# Nanobody recognition of L-rhamnose mutarotase

The target is L-rhamnose mutarotase from Victivallis: MRNAFLLKLRPGCAEEYRRRHAAIWPDMLRALRNAGVADYTIWLDSRSGTLFAQRIVAAPERLDALRRDPVFQRWQESMAELLEPDPDGCGPSTVPLEELFHLD

The starting binder is a nanobody, numbered sequentially along its chain: EVQLVESGGGLVQPGGSLRLSCAASGVNLRNYYAGWFRQAPGKGREFVATHDSPSSGGRTNYADSVKGRFTISRDNAGNSVYLQMNSLRAEDTAVYYCLFLNLANLWPGSSGSYWGQGTQVTVSS

Modelled complex:
């Protein structure tokens, strides 16, 4: 199933965000693959700092279980300083998206 | 405050039918993945049926053990999910949980997932 969401970078953080993902931990890649994630792409609108993330999720309940995976937690914590926080909750601000159109 | 209200469980004879309902309030879950899971005594939680977001075409998936007997549906607003259970069997006896997941927020301690409290379904002659 295709799934997408938005994140927002803090001002001035785009290059560091890119650099850290270029050096993404092998264990983090393995955790994502084991959770059934494929075709994961993150796009940046450099004018606004908006990140658009899209991926295939084969097993939503397995992906949800990542919230308890220590590698995933450490990665999320390491990246949090670059992202606008959720003003009303824990962690980064996220906006789940609605798929309006798809062509195979 | 977010509330999930589950209903429709109970005792039924083999071959009977039940309809489970789960209604969410206090939050917009239109873009959340939704589903039904079940847990029999002494077993792990098992996938039953899933419904993606209505905006994603409302795609459904079923466990092989329930295909052709159970139908998941979701209202147009996406905040209620239903499970129509027909031709019930003794092995369908379990606590059934509804689930809504925000897969965009997997931060520990976040409110990115909502599980119902469970509703008992008992199939017994």
């Amino acid at each position: 199933m295709r799934n997408a969401f938005l994140l927002k970078l803090r001002p001035g953080c785009a290059e560091e965000y890119r650099r850290r993902h270029a050096a993404i931990w092998p264990d983090m890649l393995r955790a994502l693959r084991n959770a059934g994630v494929a075709d994961y792409t993150i796009w940046l609108d450099s004018r606004s700092g908006t990140l658009f993330a899209q991926r295939i999720v084969a097993a939503p309940e397995r992906l949800d279980a990542l919230r308890r995976d220590p590698v995933f937690q450490r990665w999320q914590e390491s990246m949090a300083e670059l992202l606008e926080p959720d003003p009303d909750g824990c962690g980064p601000s996220t906006v789940p998206l609605e798929e309006l159109f798809h062509l195979d | 405050e977010v509330q999930l209200v589950e209903s429709g469980g109970g005792l039924v004879q083999p071959g009977g039918s039940l309809r489970l309902s789960c209604a969410a309030s206090g939050v917009n879950l239109r873009n959340y993945y939704a589903g039904w899971f079940r847990q029999a005594p002494g077993k792990g939680r098992e996938f039953v049926a899933t419904h993606d977001s209505p905006s994603s075409g409302g795609r459904t998936n079923y466990a092989d053990s329930v295909k052709g007997r159970f139908t998941i549906s979701r209202d147009n607003a996406g905040n209620s999910v239903y499970l129509q259970m027909n031709s019930l069997r003794a092995e369908d006896t379990a606590v059934y949980y509804c689930l809504f997941l925000n897969l965009a927020n997997l931060w520990p301690g976040s409110s990115g997932s909502y599980w119902g409290q469970g509703t008992q379904v008992t199939v017994s002659s």

All structures and binding changes described here are computed predictions, not measurements.

## Binder loops and the target's mixed surface

The first mutant combines p.Asn31Val in the binder's CDR1 with p.Leu103Gln in CDR3. Asn31 rests on the target's Pro96, while Leu103 lies against target Asn3, Pro60 and Leu63 and hydrogen-bonds through its backbone to target Arg55. The pair is predicted to destabilize the complex, so the starting design remains the current lead. Val31 keeps its contact, but Gln103 loses target Pro60. A polar amide may suit this largely nonpolar spot less well than leucine.

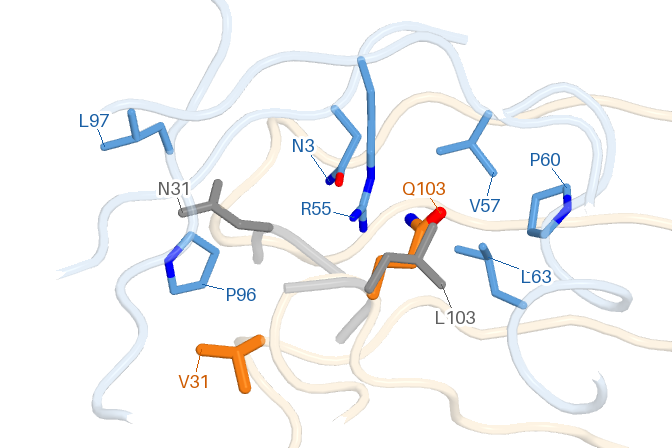
Binder p.Leu103Gln and p.Asn31Val near target Asn3, Leu63 and Pro96, with old side chains gray, new ones orange and target residues blue. Each close-up shows one of several predicted models, with close polar atoms joined by dashes; a bond that most other predictions lack is treated as absent in the text.

Two CDR3 leucines change next, through p.Leu101Val and p.Leu106Asp. Leu101 touches the target's Pro60 and Asp64, and Leu106 its Leu63, Arg67 and Phe72. Predicted stability is essentially unchanged, and neither mutation is kept. Val101 meets target Pro60 and Leu63, and Asp106 forms salt bridges with target Arg55 and Arg67. Binder Trp107 and Ser110 lose their hydrogen bonds to that same Arg67, which may offset the new charge pairs.

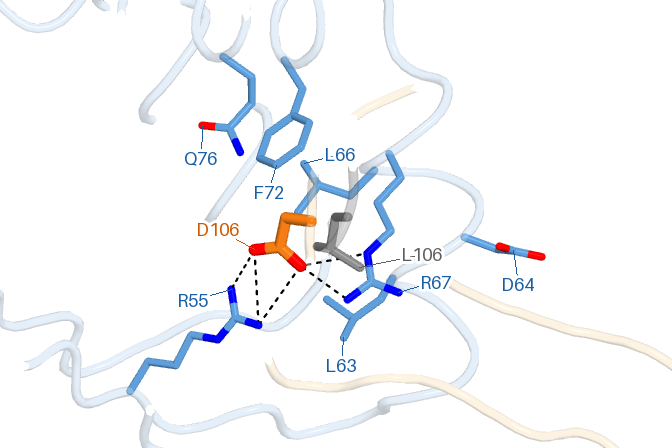
Binder p.Leu106Asp among target Arg55, Arg67 and Phe72.

The following mutant carries p.Tyr33Leu in CDR1 and p.Ser55Ala in CDR2. Tyr33 covers the target's Met1 and Pro60, and Ser55 adjoins its Glu98. These mutations are predicted to stabilize the complex greatly, and the mutant becomes the current lead. Leu33 retains target Met1, while Ala55 meets target Pro96. Binder Ser56 gains a hydrogen bond to the backbone of target Leu97, and binder Arg59 a salt bridge to target Glu99, although binder Arg30 loses its bridge to target Glu98. The smaller side chains may let CDR2 settle more favorably, but their contributions cannot be separated.

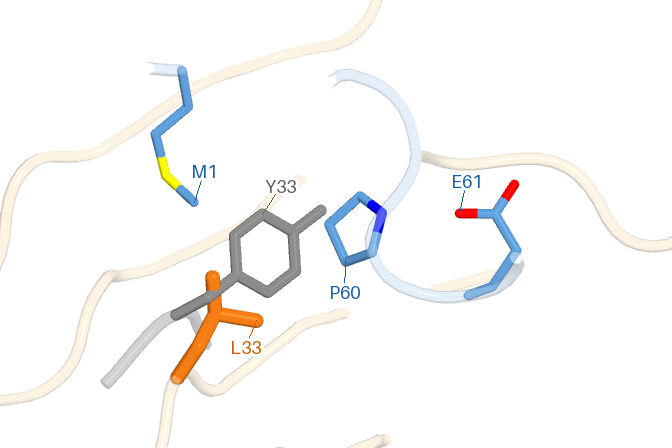
Binder p.Tyr33Leu beside target Met1, Pro60 and Glu61.

In CDR3, p.Pro108Phe and p.Gly112Ser replace a proline lying on target Gln73 and Gln76 and a glycine that grazes target Arg67. The modelled complex is about as stable as before, so the current lead stays. Phe108 touches target Gln73 and Glu77, and Ser112 leans on target Arg67. Exchanging contacts with these flexible polar side chains apparently offers little.

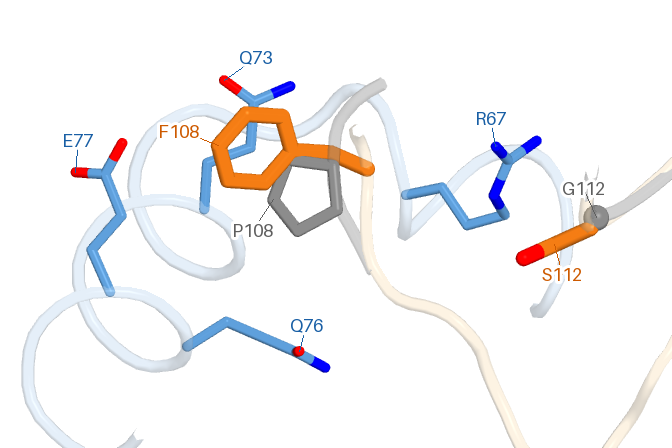
Binder p.Pro108Phe and p.Gly112Ser near target Arg67, Gln73 and Glu77.

## CDR2 and the target's Pro96–Glu99 segment

The mutations p.Asp52Glu and p.Ser56Asp both fall in CDR2. Asp52 only skims target Met1 and Asn3, whereas Ser56 bonds to the backbone of target Leu97. Destabilization is predicted, and the pair is dropped. Glu52 reaches target Met1, but Asp56 makes only glancing contacts and lacks the hydrogen bond. Its carboxylate also sits near target Glu98 and Glu99, where repulsion is plausible.

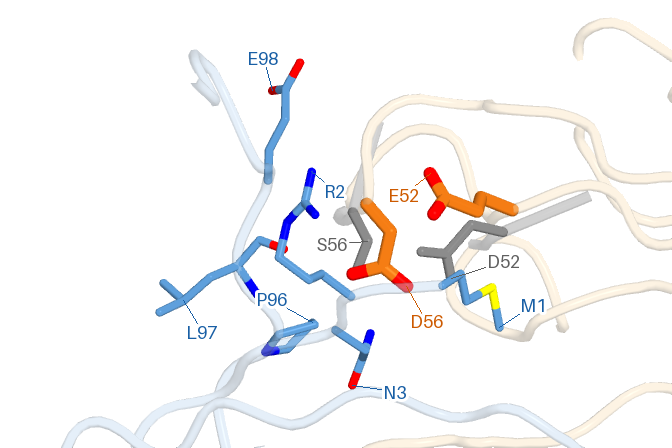
Binder p.Ser56Asp and p.Asp52Glu near target Met1, Leu97 and Glu98.

Another mutant joins p.Ser56Gly to p.Leu101Phe, altering the same hydrogen-bonding serine and the leucine on target Pro60 and Asp64. It is predicted to destabilize the complex severely and is set aside. Gly56 has no lasting contact, and Phe101 keeps only target Asp64. The missing hydroxyl, a ring too bulky for its site, or both could be responsible.

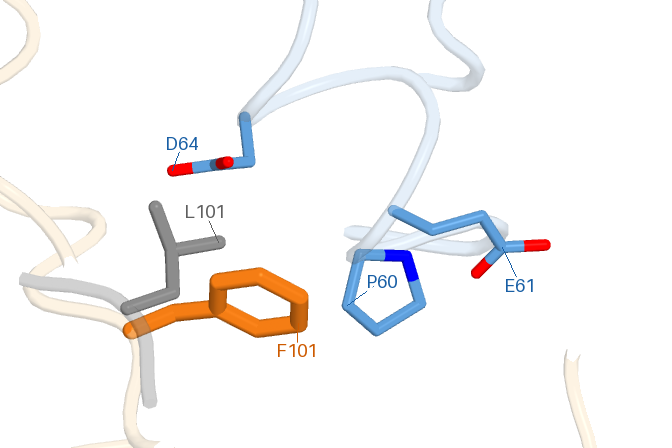
Binder p.Leu101Phe beside target Pro60, Glu61 and Asp64.

## The target's arginine pair and its surroundings

Here p.Leu106Asp returns, accompanied by p.Pro108Leu. In the current lead, Leu106 contacts target Leu63, Arg67 and Phe72, and Pro108 contacts target Gln73 and Gln76. The combination is predicted to stabilize the complex and becomes the current lead. Asp106 bridges target Arg55 and Arg67 and hydrogen-bonds to target Gln76, while the backbones of binder Asn102 and Asn105 gain bonds to target Arg67. Leu108 makes no persistent contact. Charge pairing is an attractive explanation, but the earlier Asp106 mutant was neutral, so the other mutations present, including removal of the proline, may matter.

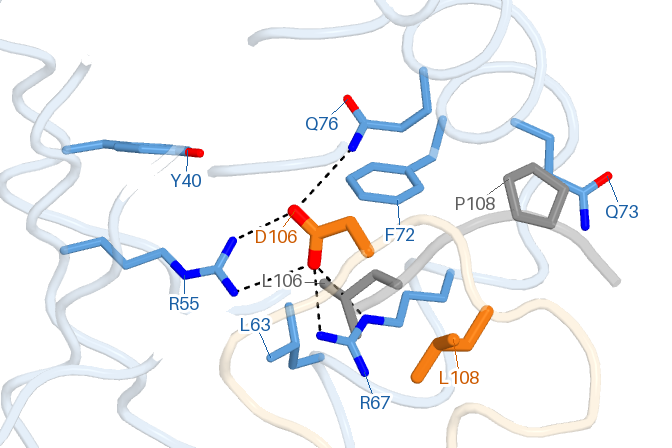
Binder p.Leu106Asp and p.Pro108Leu near target Arg55, Arg67 and Gln76.

With p.Ser56Val and p.Asn102Phe, two hydrogen-bonding residues change: Ser56 bonds to target Leu97, and the Asn102 backbone to target Arg67. The prediction is a destabilized complex, and the current lead holds. Phe102 preserves the backbone bond, while Val56 touches target Pro96, Leu97 and Glu98 without one. All three replacements of Ser56 lose its bond and fare worse, which suggests a role for the hydroxyl, though none is tested alone.

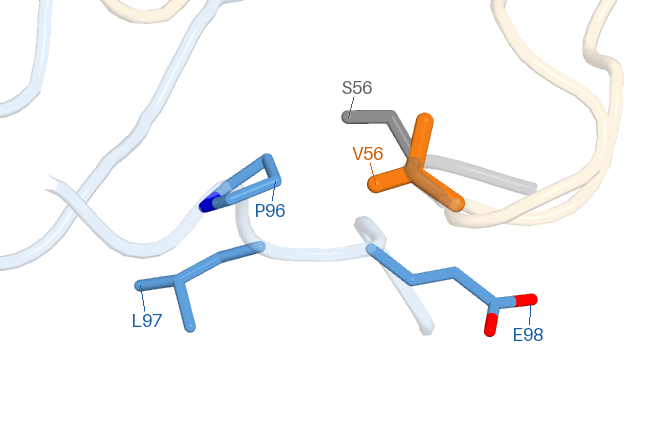
Binder p.Ser56Val against target Pro96, Leu97 and Glu98.

The next pair is p.Asn31Asp and p.Asp106Gly. Asn31 brushes target Pro96, while Asp106 engages both target arginines along with target Phe72 and Gln76. A large destabilization is predicted, and the mutant is discarded. Neither new residue holds a contact, and binder Ser56 loses its hydrogen bond. Because Asn31 contributes so little contact, removal of the Asp106 salt bridges is the likelier cause.

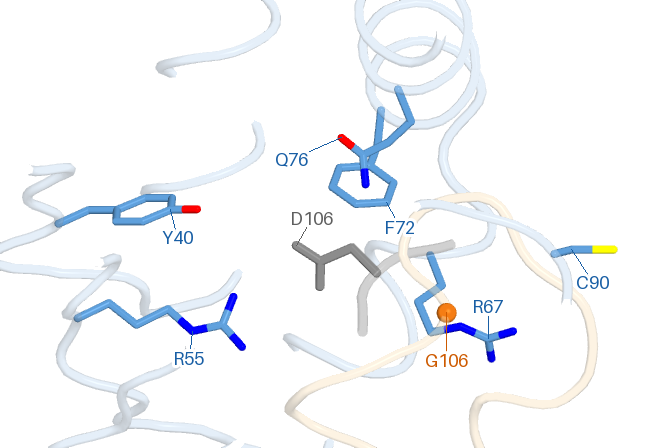
Binder p.Asp106Gly near target Arg55, Arg67 and Phe72.

## Around the target's Pro60 and Leu63

One mutant couples p.Gly57Ser in CDR2 with p.Leu101Val. Gly57 is marginally in reach of target Glu98, and Leu101 lies on target Pro60 and Asp64. Together they are predicted to stabilize the complex, and both enter the current lead. Val101 trades target Asp64 for Leu63, a more natural partner for a hydrocarbon side chain. Ser57 only grazes target Glu99, but binder Ser56 swaps its earlier bond for a backbone-to-backbone bond with that glutamate. Binder Leu33 and Leu99 pick up target Pro60 and Glu61, respectively. Since Val101 also appeared in a neutral mutant, the benefit may depend on Ser57 or on earlier mutations.

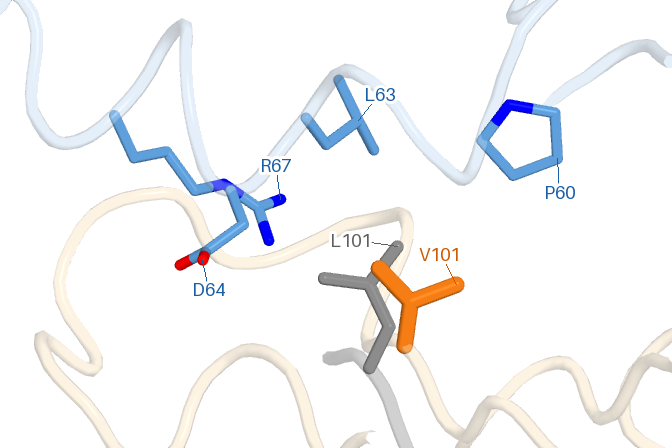
Binder p.Leu101Val beside target Pro60, Leu63 and Asp64.

Next come p.Ala55Phe and p.Leu103Asn. Ala55 now lightly touches target Leu97 and Glu98, while Leu103 nestles against target Met1, Asn3 and Val57, its backbone bonded to target Arg55. The mutant is predicted to destabilize the complex sharply and is not kept. No reliable binding geometry emerges, so contacts cannot explain the result. Phenylalanine may crowd CDR2, and asparagine, like glutamine earlier, may be too polar for binder position 103.

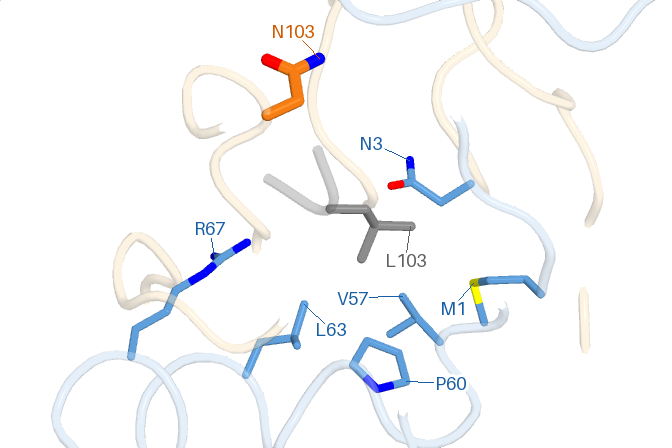
Binder p.Leu103Asn, overlaid on the current lead's pose, near target Met1, Asn3 and Val57.

The neighboring CDR3 mutations p.Gly112Leu and p.Ser113Thr affect a glycine at the fringe of target Arg67 and a serine against target Asp64. They are predicted to destabilize the complex strongly, leaving the current lead in place. Leu112 meets target Arg67, Thr113 keeps target Asp64, and binder Asn105 loses target Thr94. These modest shifts do not account for so large an effect.

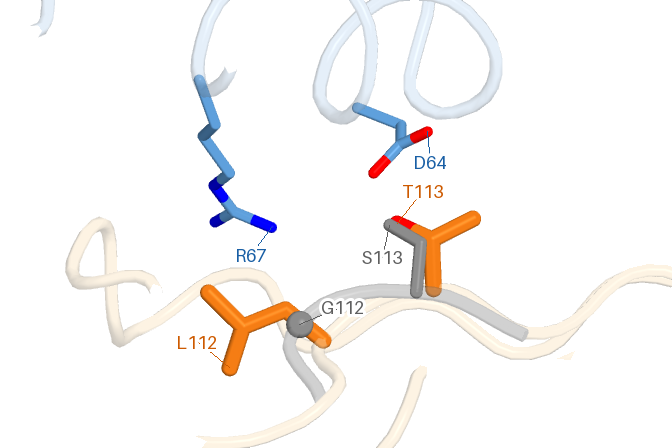
Binder p.Ser113Thr and p.Gly112Leu beside target Asp64 and Arg67.

## The target's Glu61 and Glu99

In the mutant bearing p.Arg59Leu and p.Leu99Trp, the replaced CDR2 arginine forms a salt bridge with target Glu99, despite the like charge of target Arg2 nearby. The replaced CDR3 leucine rests on target Glu61. The complex is predicted to be greatly destabilized, and the pair is rejected. The binder cannot be placed with confidence. Loss of the charge pair and the bulk of tryptophan are both possible causes.

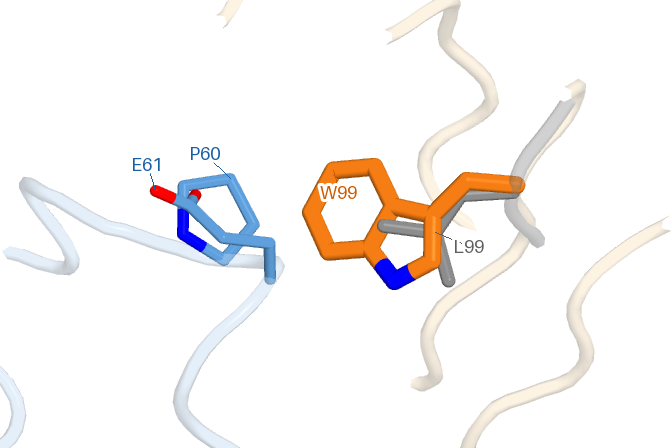
Binder p.Leu99Trp, overlaid on the current lead's pose, near target Pro60 and Glu61.

The same binder positions, facing target Glu99 and Glu61, then receive p.Arg59Tyr and p.Leu99Ile. Marked destabilization is again predicted, so the current lead stands. Tyr59 touches target Glu99 and Leu100 and hydrogen-bonds to their backbone, while Ile99 only skims target Pro60. Binder Ser56 and Asn105 lose their backbone bonds, and binder Val101 loses target Leu63. The tyrosine's new bonds apparently cannot make up for these losses and the missing salt bridge.

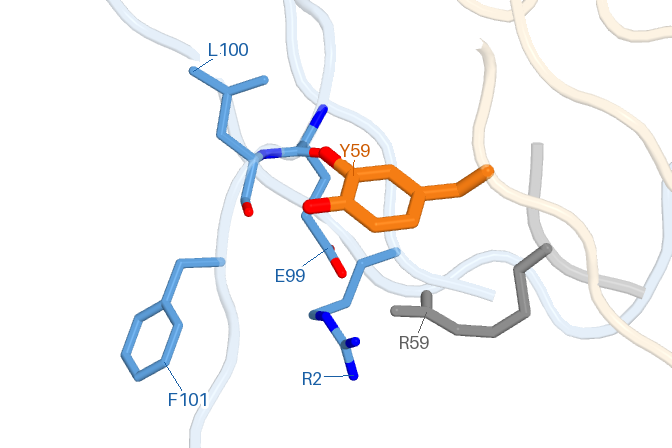
Binder p.Arg59Tyr near target Arg2, Glu99 and Leu100.

A further mutant pairs p.Arg59Gly with p.Val101Trp, replacing the partner of target Glu99 and the valine on target Pro60 and Leu63. It is predicted to destabilize the complex heavily and is dropped. Its docking is too uncertain to interpret. Still, every loss of Arg59 and both aromatic replacements at binder position 101 accompany large setbacks, consistent with a useful charge and a confined site.

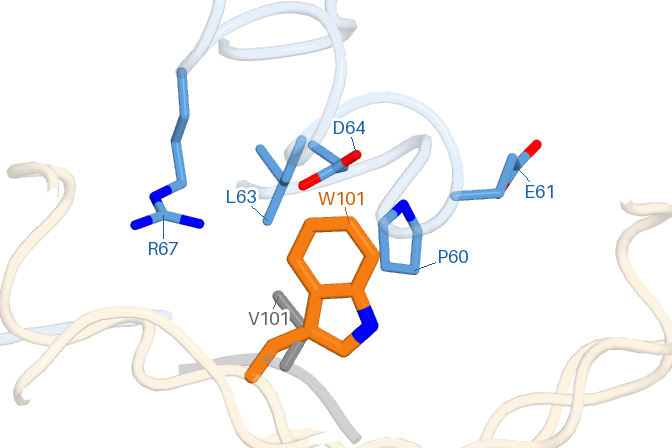
Binder p.Val101Trp near target Pro60, Leu63 and Asp64.

The mutations p.Leu99Gln and p.Gly112Thr change the leucine on target Glu61 and the glycine skirting target Arg67. Here too the prediction is severe destabilization, and neither is retained. No dependable pose is found. Leucine's shape may matter at binder position 99, while position 112, which tolerated serine in an earlier lead, may lack room for branched side chains.

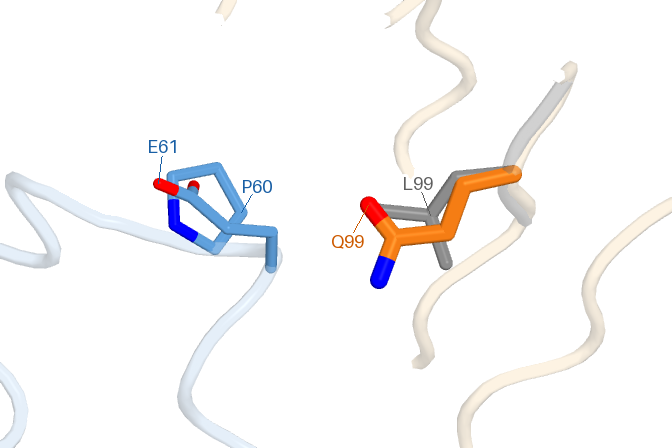
Binder p.Leu99Gln, overlaid on the current lead's pose, near target Pro60 and Glu61.

## CDR3 beside the target's Arg55 and Arg67

The reversion p.Asp106Leu is combined with p.Ser113Glu. Asp106 bridges target Arg55 and Arg67 and touches target Phe72, while Ser113 adjoins target Asp64. This mutant is predicted to destabilize the complex greatly and is not adopted. The model settles on no trustworthy arrangement. Chemically, the pair removes an acid from a basic site and adds one beside an acidic residue, and either could be costly.

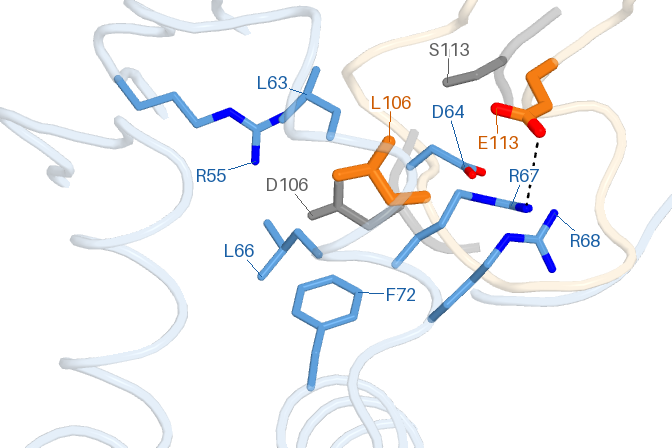
Binder p.Asp106Leu and p.Ser113Glu near target Arg55, Asp64 and Arg67.

With p.Asn105Leu and p.Asp106Asn, the bridging aspartate changes alongside Asn105, which touches target Thr94 and bonds through its backbone to target Arg67. A steep destabilization is predicted, and the current lead is unchanged. The binding mode is again unresolved. Asparagine keeps roughly the shape of aspartate without its charge, hinting that the charge matters, although Leu105 could equally contribute.

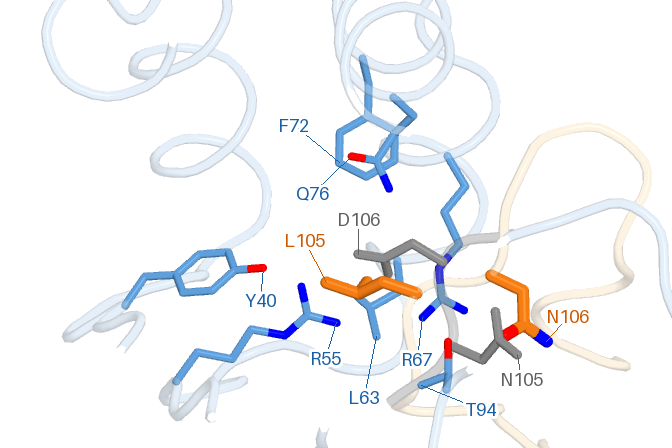
Binder p.Asn105Leu and p.Asp106Asn, overlaid on the current lead's pose, near target Arg55, Arg67 and Thr94.

Another combination is p.Ala104Val with p.Asp106Leu. Ala104 sits against target Phe5 and Pro96, and Asp106 pairs with both target arginines. The mutations are predicted to destabilize the complex substantially and are not carried forward. Val104 adds contact with target Asn3 and a backbone bond to target Arg55, while Leu106 touches target Arg55, Leu63 and Phe72. Although leucine served here in the early leads, its nonpolar contacts seem unable to replace the salt bridges in this setting. Crowding by Val104 is also possible.

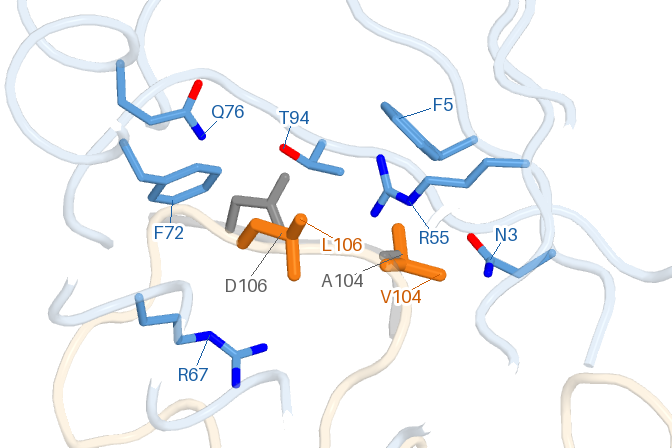
Binder p.Ala104Val and p.Asp106Leu near target Phe5, Arg55 and Arg67.

## What the target favors

The best design overall carries p.Tyr33Leu, p.Ser55Ala, p.Gly57Ser, p.Leu101Val, p.Leu106Asp and p.Pro108Leu. Its interface is confidently modelled, and it is predicted to form a far more stable complex than the starting nanobody.

Its sequence is: EVQLVESGGGLVQPGGSLRLSCAASGVNLRNYLAGWFRQAPGKGREFVATHDSPASSGRTNYADSVKGRFTISRDNAGNSVYLQMNSLRAEDTAVYYCLFVNLANDWLGSSGSYWGQGTQVTVSS

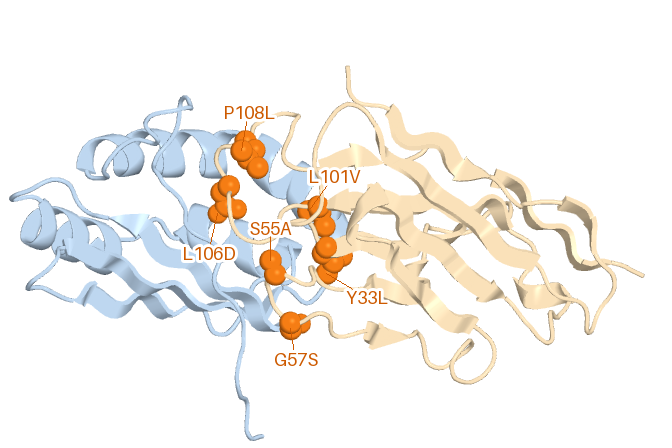
The whole final complex, with the target pale blue, the binder pale orange and side chains that differ from the start as orange spheres.

The predictions favor a CDR3 that meets the target's Arg55 and Arg67 with the Asp106 carboxylate and with backbone hydrogen bonds from binder residues 102, 103 and 105. Around these, they favor aliphatic side chains of modest size: Val101 on target Pro60 and Leu63, Leu103 on target Met1 and Val57, Ala104 on target Phe5 and Pro96, and Leu99 beside target Glu61. Binder Trp107, never varied, covers target Leu7, Gln76, Leu83, Gly91 and Pro92.

Outside CDR3, the favored binder has Leu33 over target Met1 and Pro60, small residues at positions 55 to 57, and both Ser56 and a positive Arg59 engaging target Glu99.

The predictions argue against aromatic bulk at binder positions 55, 99 and 101, polar amides at 103, branched residues at 112, acids at 56 or 113, and removing the charge of Arg59 or Asp106. Because every mutant changes two residues, these preferences are inferences, firmest where several mutants agree.